The target is a bacterial putative zinc ribbon domain-containing protein: MSYAYCQSCARVIHNPRDLGTEADGSLNRDFCRRCYAEGCFTEPRLTRRQIISRIVPLWMKENNLTYREALVDVNHFISGLRRWQTHKTWT

The starting design is a 91-residue minibinder: QLPLKFFKPYQSPDAREGLKRYRKAHLELLDKGYSDITANPKFSAKAPLPLLAKRISDGAYLVFIQDKNGNYTFESDSKKEAEAEIKKRLQ

In silico complex, binder last:
Amino acid sequence: MSYAYCQSCARVIHNPRDLGTEADGSLNRDFCRRCYAEGCFTEPRLTRRQIISRIVPLWMKENNLTYREALVDVNHFISGLRRWQTHKTWT
Amino acid sequence: QLPLKFFKPYQSPDAREGLKRYRKAHLELLDKGYSDITANPKFSAKAPLPLLAKRISDGAYLVFIQDKNGNYTFESDSKKEAEAEIKKRLQ
């Protein structure tokens, strides 16, 4: 069965050990450990455009897509994630 | 580092085909001079695929709905009217 997607980077989280952590050590179920640790985003200044730019080449390779095709997909998926939704403010 | 596998929100063949339909429509609209502004598109191989677009040259709105029975288009200067037309056509 599938699973949680990291709501910051869109990667599938397969295992509890890959979940992010709160300051008290408890697990955060929205974000992966690379994006969220000790109650904070690991890259608090990362922008939506920056995360899209990082993911596009990986998505192109994994799905055999052109840049234009991958950009459509990645913009769609990133814009749906909790961290990057325009109605949300993260501190 | 977490592996970048299967991070798509839809793993089913139906949803993957729906994504291909959406991406193709998005790029066709862009090539015709429209910017796709569809909120929260749904991916299905079979259901009607409604897109809302804005003509880049003058801002007019285009409704584009792909359906098993053919494609439907509707243009308006009013975003509200275009959104209402989508609702009407999907009833």
């Amino acid at each position: 069965m599938s699973y949680a997607y990291c709501q910051s980077c869109a990667r599938v989280i397969h295992n509890p050990r890959d979940l992010g952590t709160e300051a008290d050590g408890s697990l955060n179920r929205d974000f992966c450990r690379r994006c969220y640790a000790e109650g904070c985003f690991t890259e608090p200044r990362l922008t939506r455009r920056q995360i899209i730019s990082r993911i596009v080449p990986l998505w192109m390779k994994e799905n055999n897509l052109t840049y234009r095709e991958a950009l459509v997909d990645v913009n769609h998926f990133i814009s749906g994630l909790r961290r990057w939704q325009t109605h949300k403010t993260w501190t | 580092q977490l592996p970048l596998k299967f991070f798509k929100p839809y793993q089913s063949p139906d949803a993957r085909e729906g994504l291909k339909r959406y991406r193709k429509a998005h790029l066709e609209l862009l090539d015709k001079g429209y910017s796709d502004i569809t909120a929260n598109p749904k991916f299905s191989a079979k259901a009607p695929l409604p897109l809302l677009a804005k003509r880049i040259s003058d801002g007019a709105y285009l409704v584009f709905i792909q359906d098993k029975n053919g494609n439907y288009t509707f243009e308006s200067d009013s975003k509200k009217e275009a959104e209402a037309e989508i609702k009407k056509r999907l009833q």

The site takes in the target's strand residues Tyr5 and Ala10 to Val12, a helical surface running from Ile55 to Phe77, and a loop bearing Trp90. The binder's N-terminal loop lies against the strands and neighboring hydrophobic residues. Its first helix covers the target's Val72, with salt bridges from binder Arg23 to target Asp73 and from binder Asp31 to target Arg68.

All structures and outcomes here are computed, not measured. Each step makes one or more swaps in the template, the best design so far.

## Step 1: K8F/L30W

The K8F/L30W variant is a stronger predicted binder than the starting design, and becomes the template. Binder Phe8 packs against the target's Phe77, replacing Lys8's backbone hydrogen bond to target Tyr5. Where Leu30 only grazed the target's Arg68, Trp30 rests on its Val72. Either ring could help by burying hydrophobic surface, and the binder's Asn40, Pro50 and Ile86 also pick up target Trp90.

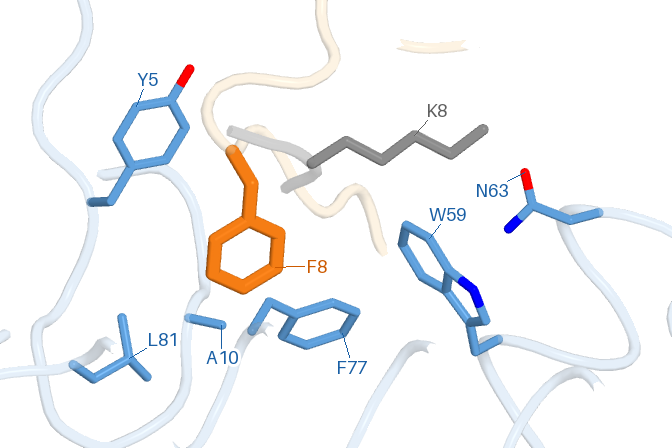
K8F, with the old side chain in gray, the new one in orange, and target residues including Tyr5, Trp59 and Phe77 in blue. Only one of the repeated predictions is pictured each time, with dashes for its possible hydrogen bonds; the text counts only contacts that most of the models share.

## Step 2: R23Y

Carrying R23Y, the binder is predicted to interact far more weakly than the template. Arg23 lies against the target's Leu65 and Glu69 and pairs with its Asp73, while the variant cannot be placed reliably. This acidic patch probably needs the positive charge that tyrosine lacks.

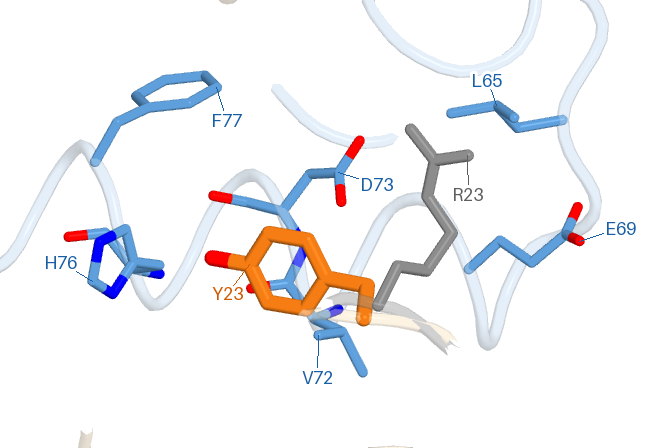
R23Y laid onto the template's pose, near target Leu65, Glu69 and Asp73.

## Step 3: F8M

The swap is F8M, and predicted binding is essentially unchanged. Binder Met8 trades the ring's contact with target Phe77 for packing on target Val12 and a backbone hydrogen bond to target Tyr5. The exchange seems roughly even, and the template keeps Phe8.

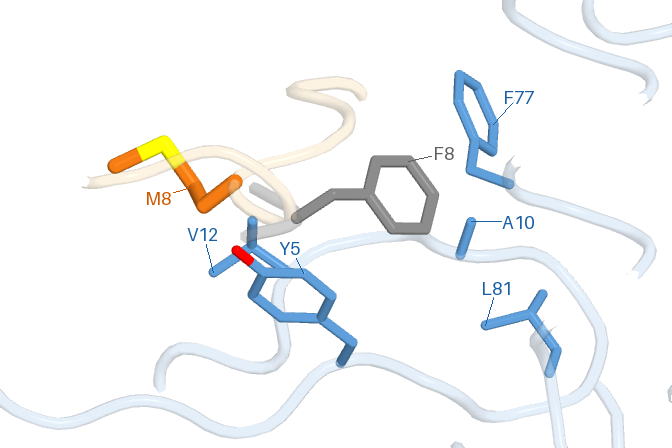
F8M beside target Tyr5, Val12 and Phe77.

## Step 4: F6Y/F7M

Set against the template, F6Y/F7M is an equivalent binder in the prediction, and is not kept. Phe6 sat against the target's Ala10, Ile55 and Leu58; Tyr6 instead meets its His14 and pairs backbones with its Val12. Binder position 7 moves from target Tyr5 and Val12 to Ile55. The neighbors partly trade places, suggesting an adaptable loop.

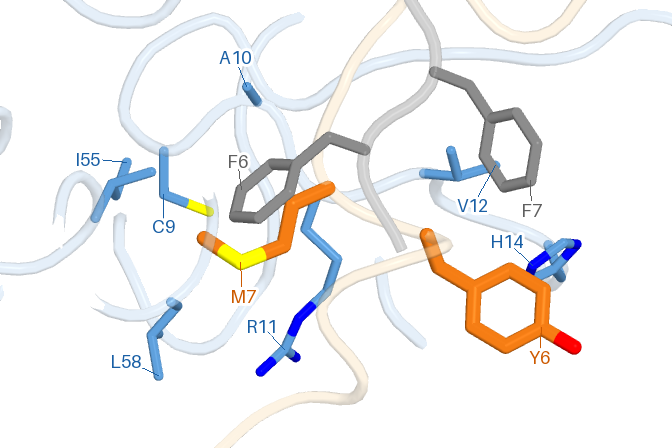
F6Y/F7M among target Ala10, Val12, His14 and Ile55.

## Step 5: L4F/Y10D/F43Q

With L4F/Y10D/F43Q, the modelled interaction matches that of the template, which stays in place. Binder positions 4 and 43 still touch target Arg11 and His76, respectively. Asp10 loses the tyrosine's contact with target Phe77, but binder Phe6 now reaches that ring, perhaps compensating.

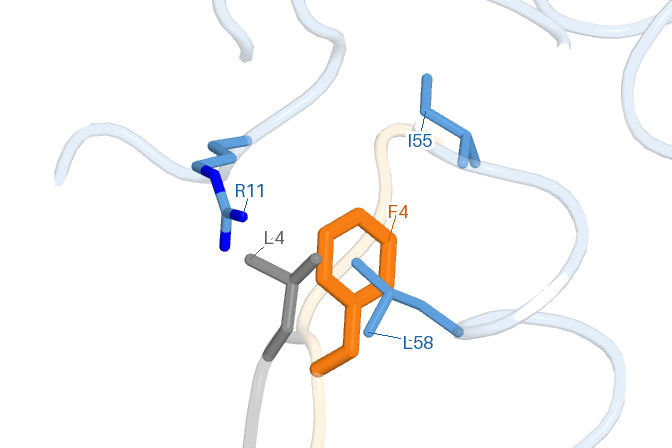
L4F next to target Arg11, Ile55 and Leu58.

## Step 6: L19V/D31W/N40T

The swaps are L19V/D31W/N40T, and the predicted outcome is a steep decline. In the template, Leu19 leans on target Asp73, Asp31 pairs with target Arg68, and Asn40 touches target Trp90. Tryptophan cannot keep that salt bridge, but with combined swaps and no dependable pose, the blame cannot be assigned.

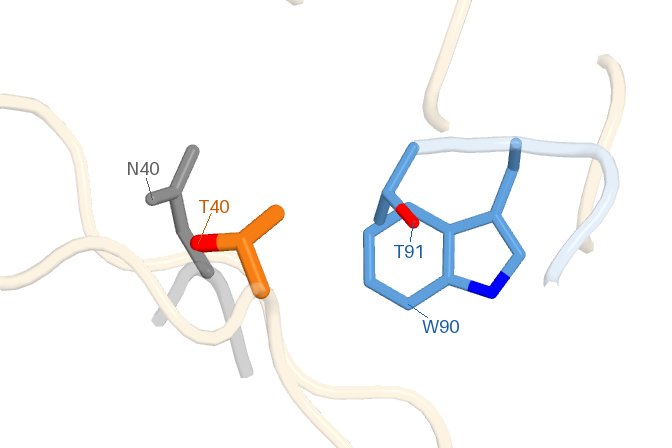
N40T by target Trp90 and Thr91.

## Step 7: F7W/T38E/L51E

The F7W/T38E/L51E variant is predicted to be a much weaker binder than the template, and its placement is uncertain. Binder Phe7 had packed against target Tyr5 and Val12, Thr38 had hydrogen-bonded to target Trp90, and Leu51 had no lasting contact. Extra bulk at 7, a lost bond at 38 or a charge disturbing the binder's own strand could each be responsible.

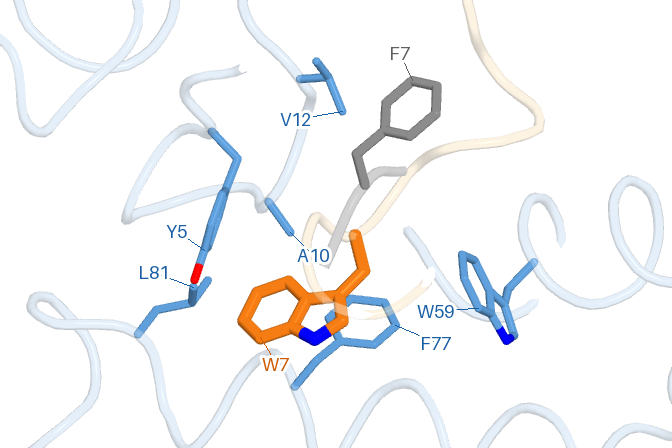
F7W near target Tyr5, Val12 and Trp59.

## Step 8: N40Q

Carrying N40Q, the binder forms a stronger predicted interaction, and this variant becomes the template. Both asparagine and glutamine pack against the target's Trp90, so the contacts alone do not explain the gain. The extra methylene may let the amide settle better against the indole ring.

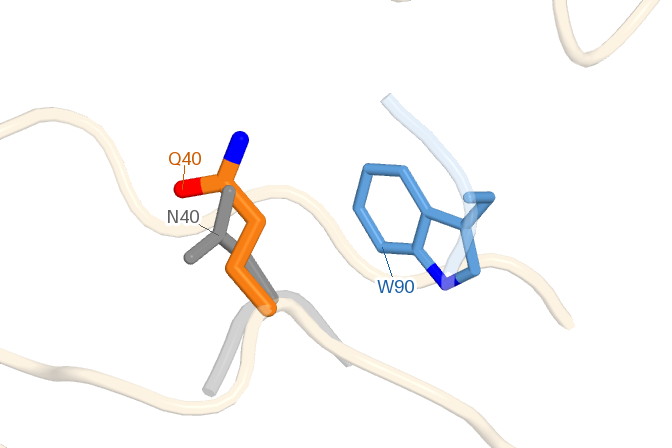
N40Q alongside target Trp90.

## Step 9: P3L/Y10R/K87R

The swaps P3L/Y10R/K87R bring no real change in computed binding and are left behind. Binder Arg10 loses the hydrogen bond Tyr10 makes to target His76 in this template, while Leu3 and Arg87 merely brush target Glu62 and Trp90. The pose shifts, bringing binder Leu19 onto target Phe77 and binder Glu83 onto target Trp90, which may offset the loss.

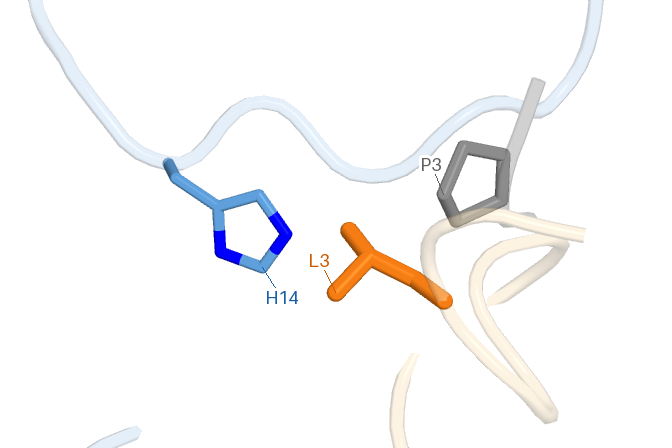
P3L near target His14, with the old binder laid onto the new pose.

## Step 10: F8K

The F8K variant is predicted to bind about as well as the template, so Phe8 stays. Its ring, now resting on target Tyr5 and Trp59, gives way to the original lysine and a backbone hydrogen bond to Tyr5. Since this reversal costs so little, Trp30 is the likelier source of the gain in step 1.

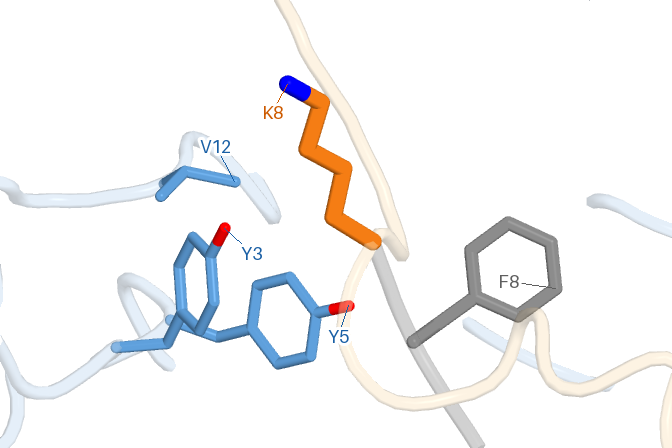
F8K by target Tyr3, Tyr5 and Val12, with the old binder laid onto the new pose.

## Step 11: F8K/L27K

With F8K/L27K, the modelled interaction is far weaker than the template's. Lys8 makes no stable contact, but F8K alone was harmless, which points to L27K. Binder Leu27 nestles against the target's Arg68, Glu69 and Val72. Lysine replaces that packing with a positive charge near Arg68, and binder Trp30 comes off Val72. Lost hydrophobic cover, compounded by repulsion, is the likely cause.

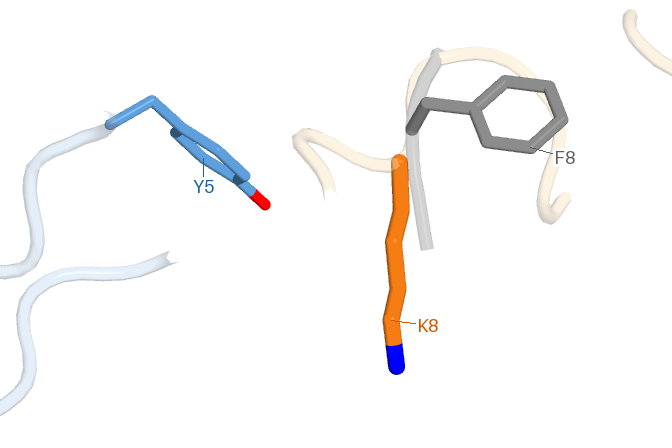
F8K beside target Tyr5, with the old binder laid onto the new pose.

## Step 12: A39D

The swap is A39D, and predicted binding falls sharply. Binder Ala39 only skims target His76 and Trp90, and Asp39 finds no steady partner. The pose moves: despite new contacts elsewhere, binder Trp30 leaves target Val72 and binder Ile86 leaves target Trp90. A small, neutral residue here may be needed to seat the loop.

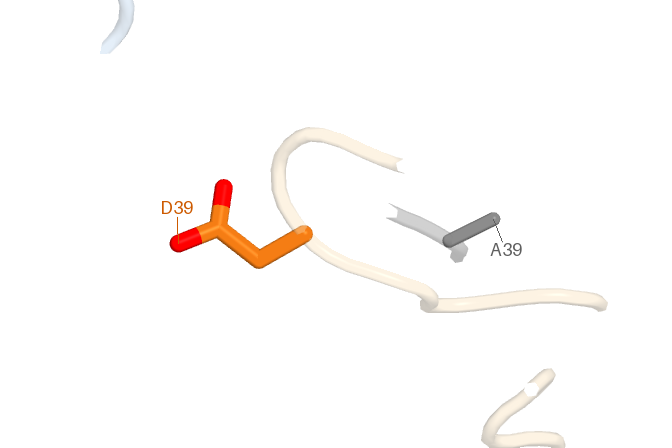
A39D, with the old binder laid onto the new pose and no target residue close enough to draw.

## Step 13: F6V

Set against the template, F6V is an equivalent predicted binder and is not adopted. Binder Val6 keeps the contact with target Ala10 but no longer reaches target Ile55. A large ring appears optional here.

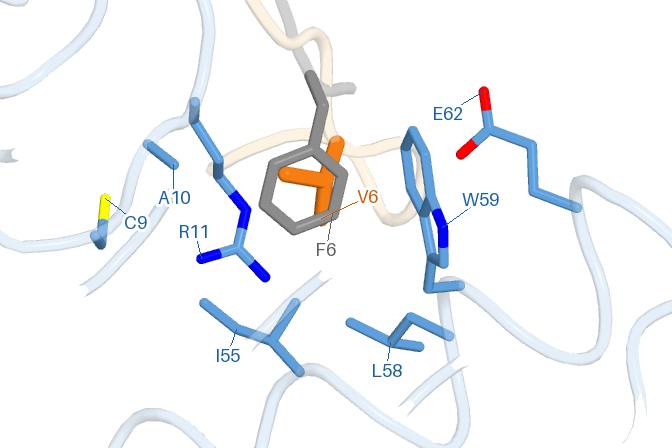
F6V near target Ala10, Ile55 and Leu58.

## Step 14: K5N/F7E/P9Q

Carrying K5N/F7E/P9Q, the binder makes a stronger predicted interaction, and all three swaps enter the template. Lys5 had no consistent contact, whereas Asn5 forms a backbone-to-backbone hydrogen bond with target Val12. Glu7 stays on target Tyr5, ceding Val12 to binder Tyr10. Pro9 hardly reached Tyr5, but Gln9 packs against the target's Trp59 and hydrogen-bonds to its Glu62. Removing proline may let the loop fit more closely, though no swap can be credited alone.

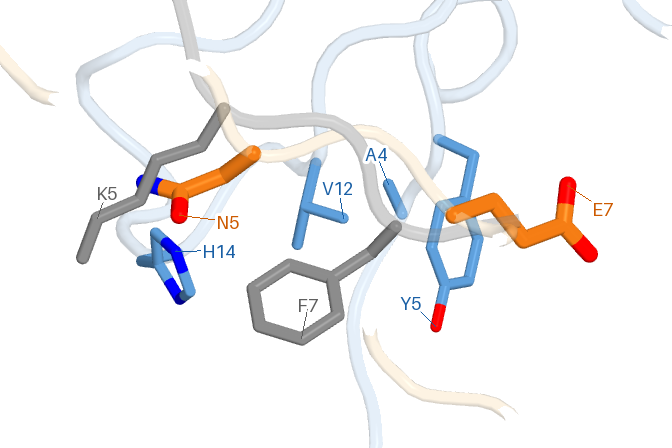
F7E and K5N beside target Tyr5, Val12 and His14.

## Step 15: L27D/P50E

The swaps are L27D/P50E, and the computed result is a large drop in binding. Binder Glu50 still lies on target Trp90, but Asp27 gives up leucine's packing and scarcely meets target Arg68. The pose shifts, and binder Gln9 loses its bond to target Glu62. Position 27 probably needs hydrophobic surface more than either charge, although P50E may contribute.

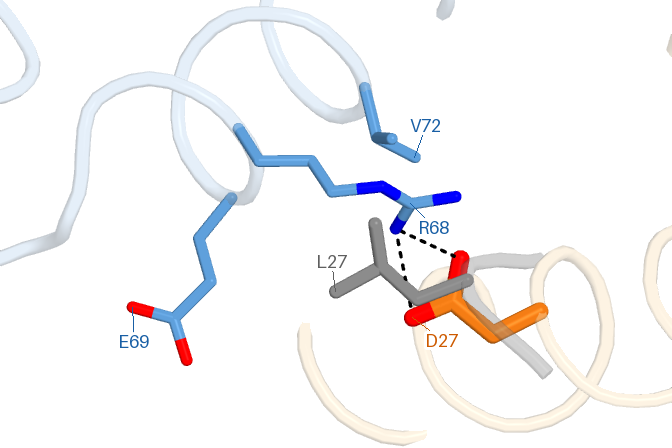
L27D facing target Arg68, Glu69 and Val72.

## Step 16: L19K/A39V

The L19K/A39V variant is a far weaker predicted binder than the template. Binder Lys19 still touches target Asp73 but loses leucine's contact with target Phe77, while Val39 remains at the fringe of the interface. The binder's backbone hydrogen bonds to target Val12 and His76 also disappear. Charge beside an aromatic ring, crowding at 39, or both could explain it.

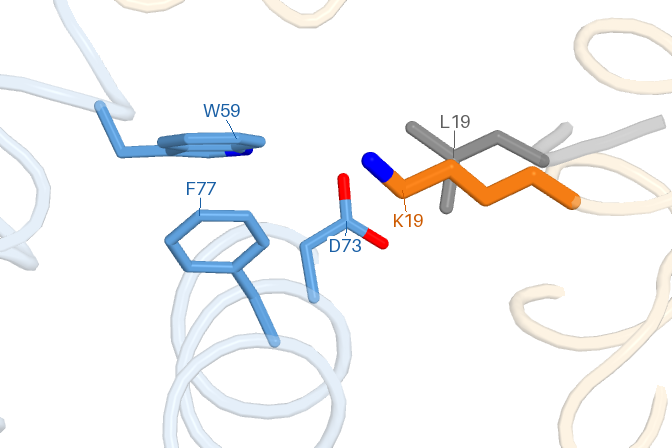
L19K among target Trp59, Asp73 and Phe77.

## What this target wants

The best design comes from step 14, carries K5N/F7E/K8F/P9Q/L30W/N40Q, and is predicted to bind far better than the start: QLPLNFEFQYQSPDAREGLKRYRKAHLELWDKGYSDITAQPKFSAKAPLPLLAKRISDGAYLVFIQDKNGNYTFESDSKKEAEAEIKKRLQ

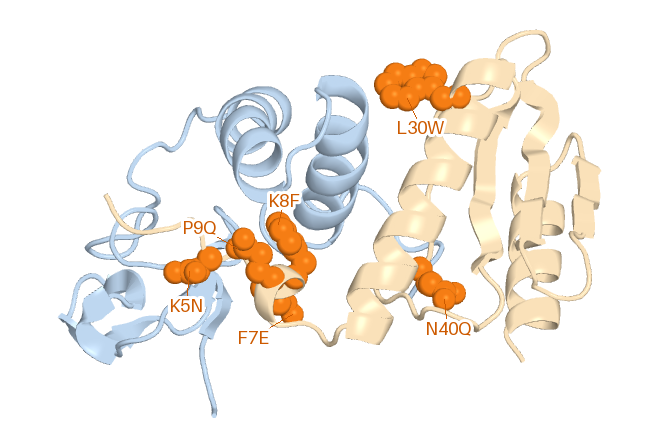
The final complex, with the target in pale blue, the binder in pale orange, and side chains that differ from the start as orange spheres.

The predictions favor a binder helix that covers the target's Val72 with hydrophobic side chains, notably Leu27 and Trp30, flanked by Arg23 pairing with target Asp73. Binder Asp31 opposite target Arg68 and Leu19 against target Phe77 also look worth keeping, though neither was changed alone.

Around the target's His76 and Trp90, they favor glutamine at binder position 40, a small neutral residue at 39, and probably a hydrogen-bonding threonine at 38. The binder's N-terminal loop is more forgiving, especially at 6 and 8. It does best with its backbone paired to target Val12 and with Gln9 reaching target Trp59 and Glu62.

The swaps to avoid, by these predictions, are those that remove the positive charge at 23, put a charge at 27, or add bulk or charge at 39, however slight that residue's contact looks.